User: The target is a DUF4142 domain-containing protein from Flavobacterium.

Target sequence: MKKIFALLTLFFAFTMNVSAQDKGNVNELAKADIALLGKTVKLTAQDQTNLTALFAKKHEVLSTPNLSEERKKVVIKSIDAKLRATLSSENMAKVDANPELLKQLTQH

Starting antibody Fv: VH: EVQLVQSGAEVKKPGSSVKVSCKASGYTFTTYYMHWVRQAPGQGLEWIGEIHAGNGNTNYNQKFKDRATLTVDKSTSTAYMELSSLRSEDTAVYYCARWTAIFDSGGVLDIWGQGTLVTVSS VL: DIQMTQSPSSVSASVGDRVTITCKASQGISNYLAWYQQKPGKSPKLLIYAANNLQSGVPSRFSDSGSGTDFTLTISSLQPEDFATYFCQQYYGLPETFGGGTKVEIK

Reply: Every structure and outcome described here is a model's prediction, and none is an experimental measurement.

User: Take each chain as numbered sequentially, with H: and L: marking the binder's heavy and light chains and no prefix for the target. What do H:S105D and L:G93S do together in the first trial?

Reply: The pair comes out far ahead of the start in the prediction and becomes the baseline. In CDR-H3, H:S105 makes a backbone hydrogen bond to R71. Aspartate keeps that bond, adds a salt bridge to R71 and packs against V61 and R71. In CDR-L3, L:G93 only grazes the target, whereas serine rests against E70 and R71. H:D104 also gains contact with L54. Pairing an acid with R71 plausibly helps, but neither mutation is tested alone.

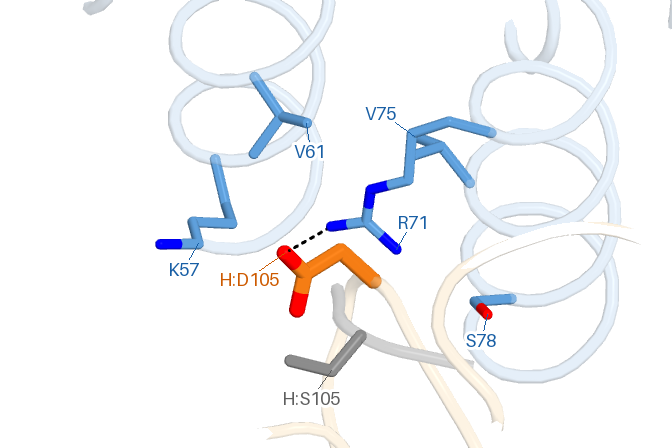
H:S105D is shown near V61 and R71, with the old side chain gray, the new one orange and target residues blue. In every panel, a dashed line is a polar contact in that particular model; some don't hold up in repeat predictions, and the text doesn't count them.

User: With both carried forward, how does L:L94K fare?

Reply: It scores far below the baseline. This CDR-L3 leucine lies against K73 and V74, and its backbone hydrogen-bonds to that of E70. Lysine holds no steady contact, and the binder adopts a different pose. A positive charge beside K73 may be the cause.

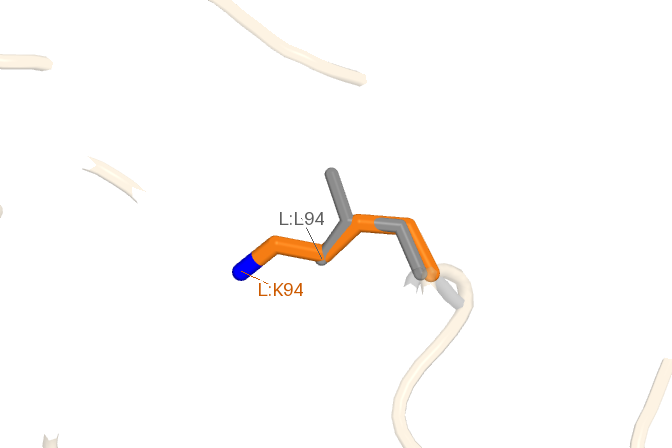
L:L94K is shown with the old binder laid onto the new pose.

User: What about H:E50W with L:Y32D?

Reply: This variant underperforms badly in silico. In the baseline, H:E50 in CDR-H2 forms a salt bridge with K77, and L:Y32 in CDR-L1 leans on R71. The mutations remove an acid from the first site and an aromatic ring from the second. Either loss could matter, but the variant has no reliable pose from which to read new contacts.

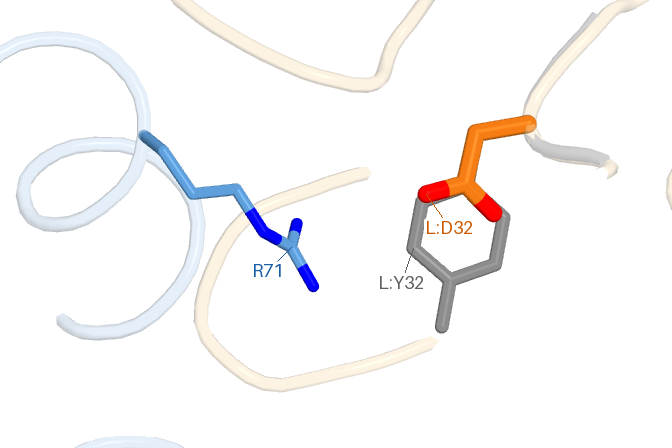
L:Y32D is shown beside R71, with the variant laid onto the baseline pose.

User: How does H:W99R with L:Y91N compare?

Reply: It is far inferior by the score. H:W99 in CDR-H3 packs against K77 and S78, while L:Y91 in CDR-L3 just brushes V74. Arginine would put a positive charge next to K77, a likely source of repulsion. The prediction cannot place this variant with confidence, however, and the two effects cannot be separated.

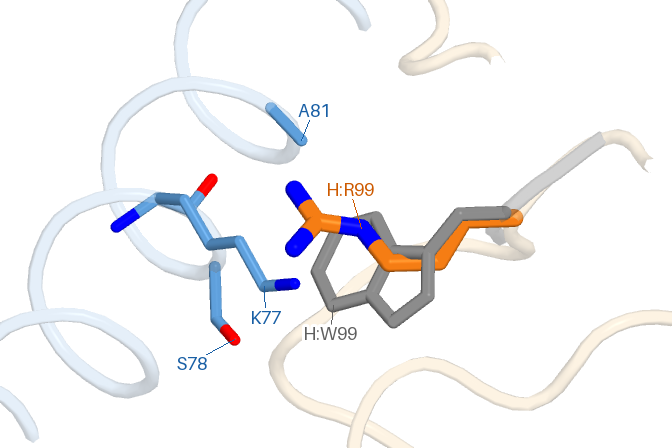
H:W99R is shown with K77, S78 and A81, with the variant overlaid on the baseline pose.

User: What happens with L:L94T?

Reply: It scores about level with the baseline, so leucine stays. Threonine preserves the backbone bond to E70 and the packing on K73, but loses the contact with V74. That contact seems dispensable: the position accepts a smaller, neutral side chain, though it does not accept lysine.

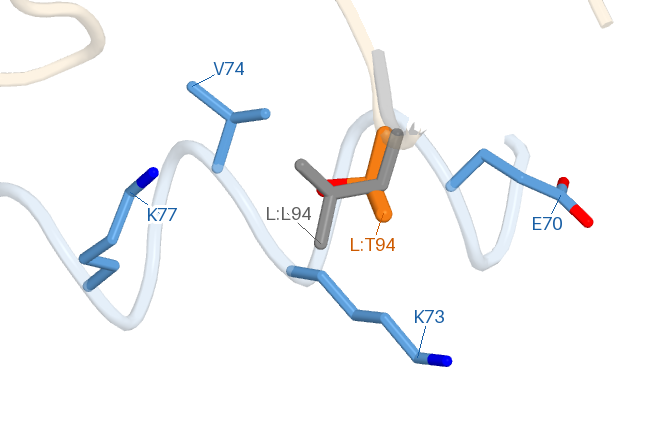
L:L94T is shown among E70, K73, V74 and K77.

User: And H:W99E on its own?

Reply: It comes out behind in the prediction. Glutamate trades the tryptophan's packing on K77 and S78 for a salt bridge to K77, and the pose shifts. H:T31 gains contact with A85, H:Y33 with A81 and H:F103 with K57, while H:H52 loses R84, H:A101 loses K82 and H:D104 loses L54. K77 already has acidic partners in H:E50 and L:E96, so another probably cannot make up for the large ring.

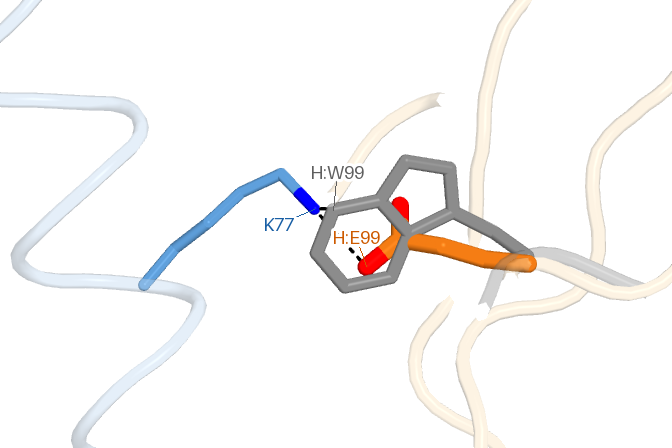
H:W99E is shown beside K77, with the old binder laid onto the new pose.

User: What comes of combining H:N55Y and H:D105N?

Reply: The combination scores far below the baseline. H:N55 in CDR-H2 has only glancing contact with D80 and R84, whereas H:D105 is closely engaged with V61 and R71. Asparagine lacks the charge for the R71 salt bridge, and tyrosine may crowd its neighbours. Both explanations are tentative, since no dependable pose emerges.

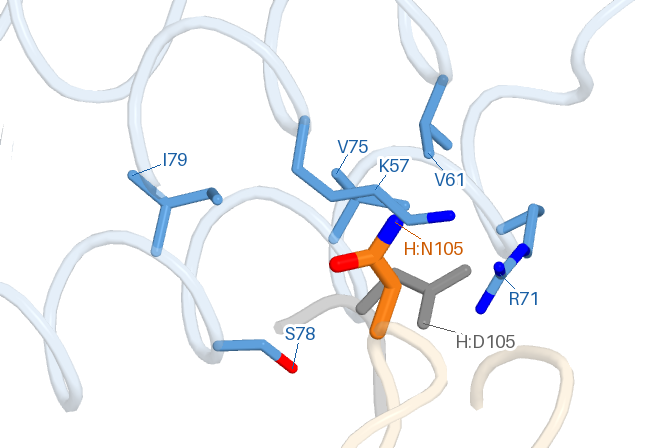
H:D105N is shown near K57, V61 and R71, with the variant placed on the baseline pose.

User: How does L:S93W do?

Reply: It underperforms the baseline in silico by a wide margin. Tryptophan packs against E70 and R71 just as serine does, and H:T31 gains contact with R84, so the contacts do not explain the result. The ring may simply be too bulky for this part of CDR-L3.

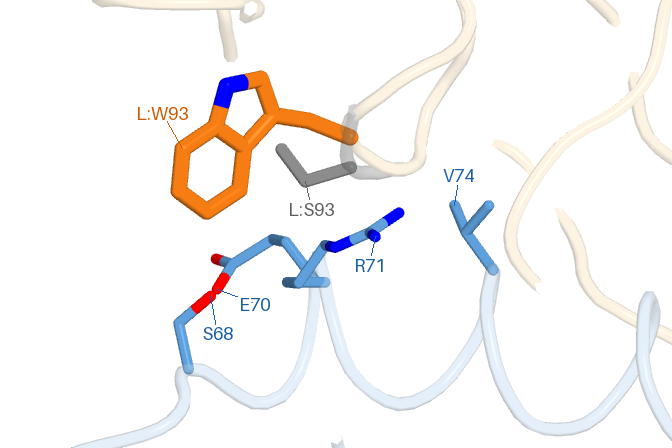
L:S93W is shown with S68, E70, R71 and V74.

User: What does H:F103I do?

Reply: It scores above the baseline and is carried forward. At this CDR-H3 position, phenylalanine and isoleucine both merely skim S78 and K82, leaving no clear explanation in the contacts. A smaller, branched side chain might suit the loop's own shape.

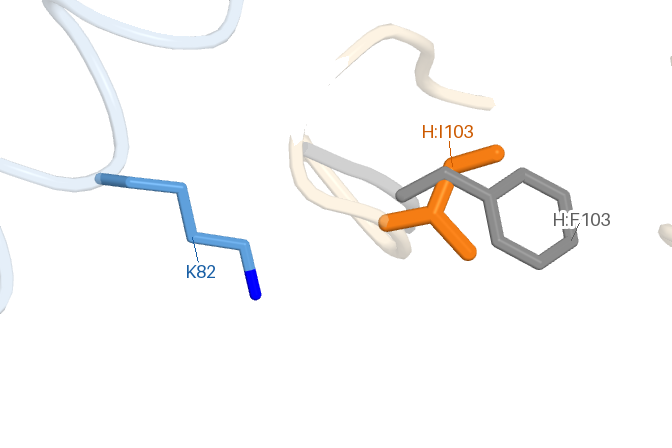
H:F103I is shown beside K82.

User: And H:H52N?

Reply: This mutation outperforms the baseline in silico and joins it. The CDR-H2 histidine rests against R84, whereas asparagine hydrogen-bonds to both D80 and R84. An amide can donate and accept hydrogen bonds, which likely suits a site with an acid and a base side by side. Elsewhere, H:N55 gains a hydrogen bond to D96, and H:D104 a salt bridge to K82.

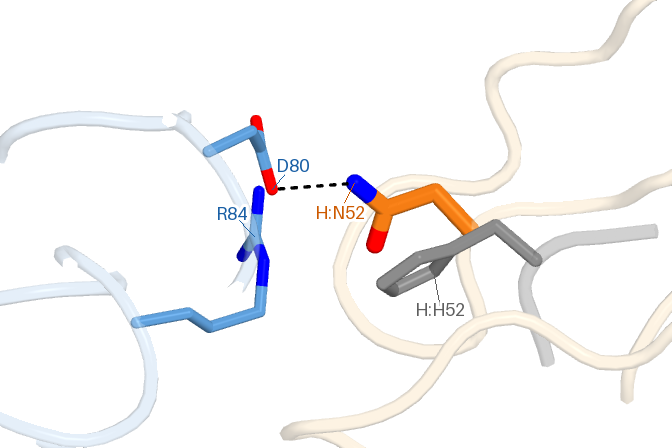
H:H52N is shown with D80 and R84.

User: What if H:W99E is paired with L:Y32K?

Reply: The pair comes out far behind in the prediction. Glutamate again replaces packing on K77 and S78 with a salt bridge to K77. Lysine hardly reaches R71, on which the tyrosine packs, perhaps because like charges repel. H:A101 also loses K82, and H:D104 loses L54 and K57. The drop is larger than with H:W99E alone, but the baseline has changed too, so the difference cannot be assigned firmly to L:Y32K.

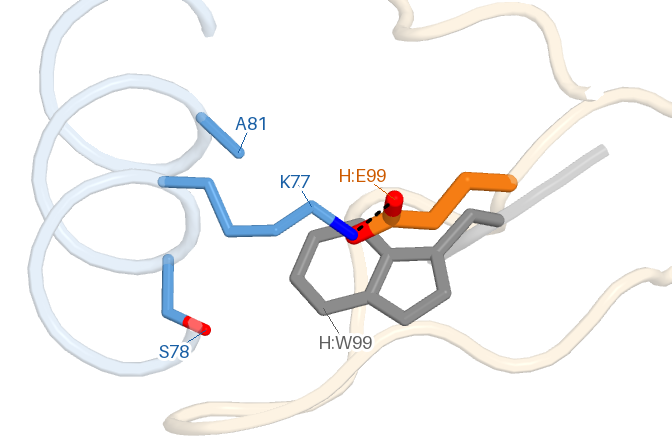
H:W99E is shown with K77, S78 and A81.

User: How do H:Y33F and H:H35I fare together?

Reply: By the score, they are far inferior to the baseline. Both CDR-H1 residues normally meet K77, H:Y33 through packing and H:H35 through a hydrogen bond. Phenylalanine keeps the ring but drops the hydroxyl, and isoleucine's side chain cannot hydrogen-bond. Less polar surroundings may suit the lysine poorly, though the variant's pose is too uncertain to confirm this or to single out either mutation.

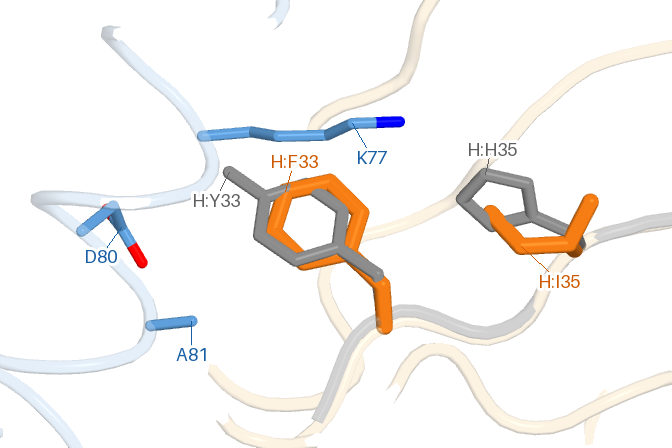
H:Y33F and H:H35I are shown with K77, D80 and A81, with the variant laid onto the baseline pose.

User: What is the effect of H:N52D?

Reply: It scores far below the baseline. The hydrogen bonds to D80 and R84 disappear, and a negative charge now sits close to D80. Aspartate and asparagine are nearly the same shape, which points to charge and the lost hydrogen-bond donor as the likely causes.

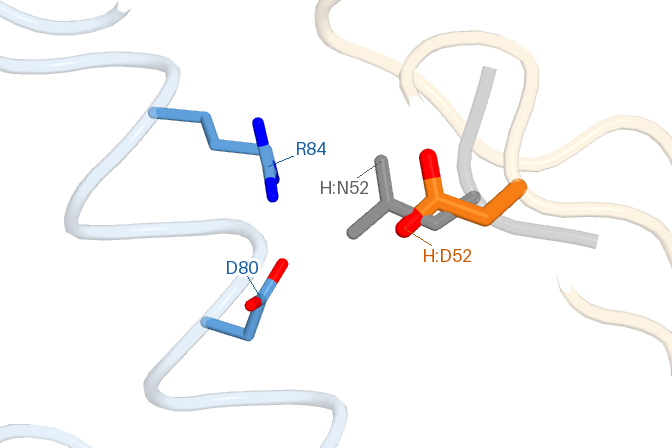
H:N52D is shown with D80 and R84.

User: What about H:G106Y?

Reply: In silico, it underperforms heavily. The backbone hydrogen bond from this CDR-H3 position to S78 survives, but H:D104 loses its salt bridge to K82 and H:D105 its packing on V61. Fitting a ring where glycine has no side chain probably disturbs the neighbouring stretch of loop.

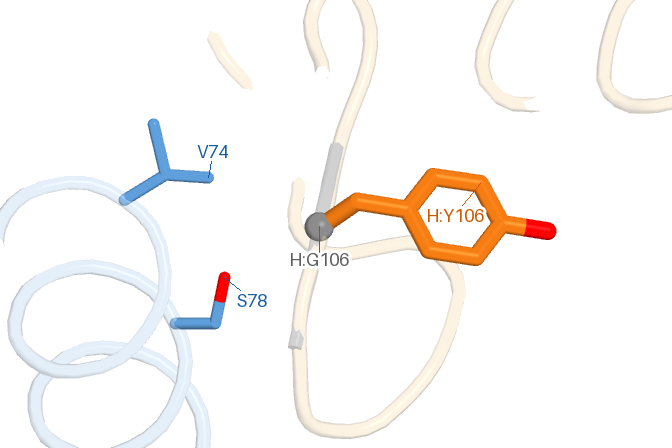
H:G106Y is shown with V74 and S78.

User: And H:D104R?

Reply: It comes out far behind the baseline in the prediction. This CDR-H3 aspartate lies against L54 and K57 and pairs with K82, whereas arginine brings a positive charge close to K57. H:D105 and L:S93 both stop packing on R71, and L:L94 loses its backbone bond to E70. Repulsion from the lysines plausibly unsettles the wider interface.

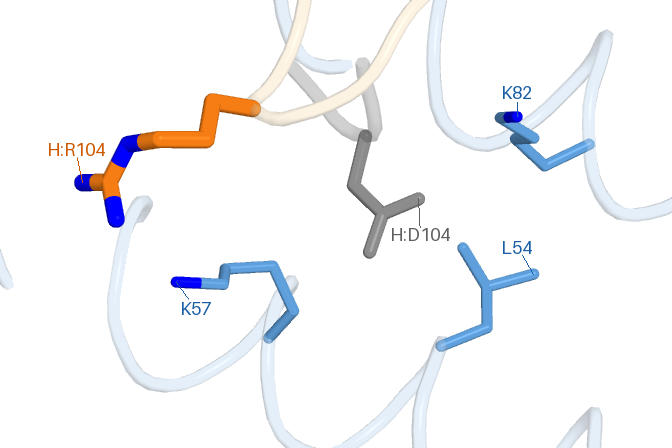
H:D104R is shown with L54, K57 and K82.

User: Which design ranks highest overall?

Reply: The one carrying H:H52N, H:F103I, H:S105D and L:G93S. It scores far above the start, and its interface is predicted with confidence.

Final sequence: VH: EVQLVQSGAEVKKPGSSVKVSCKASGYTFTTYYMHWVRQAPGQGLEWIGEINAGNGNTNYNQKFKDRATLTVDKSTSTAYMELSSLRSEDTAVYYCARWTAIIDDGGVLDIWGQGTLVTVSS VL: DIQMTQSPSSVSASVGDRVTITCKASQGISNYLAWYQQKPGKSPKLLIYAANNLQSGVPSRFSDSGSGTDFTLTISSLQPEDFATYFCQQYYSLPETFGGGTKVEIK

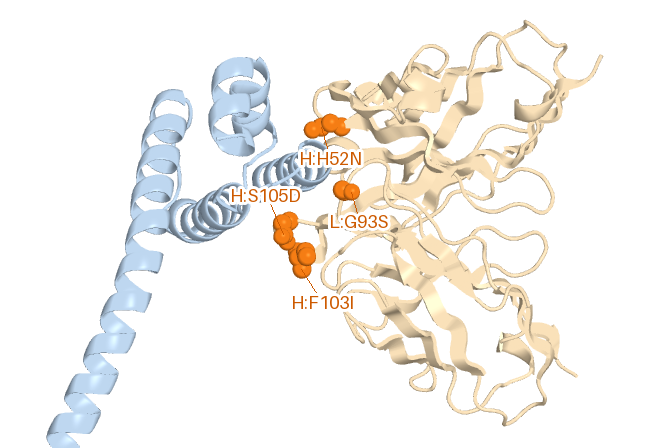
The final complex is shown with the target pale blue, the binder pale orange and the side chains that differ from the start as orange spheres.

User: What does this target want from a binder?

Reply: The predictions favor acids and aromatic rings arranged around the basic residues of a helical surface. K77 takes salt bridges from H:E50 and L:E96, a hydrogen bond from H:H35, and packing from H:Y33 and H:W99, where tryptophan is preferred to another acid. R71 pairs with H:D105 and is flanked by L:Y32, L:Y92 and L:S93. Several of these positions change only in pairs or not at all, so their individual importance is inferred.

The predictions also favor an acid at H:D104 near K57 and K82, and a neutral amide at H:N52 for D80 and R84. Small residues suit H:G106 and L:S93, isoleucine is preferred to phenylalanine at H:I103, and either leucine or threonine keeps the backbone bond from L:L94 to E70.

They disfavor positive charges facing K57 or K73, and probably R71 or K77, as well as an acid next to D80, large rings in place of H:G106 or L:S93, and removal of the polar partners around K77.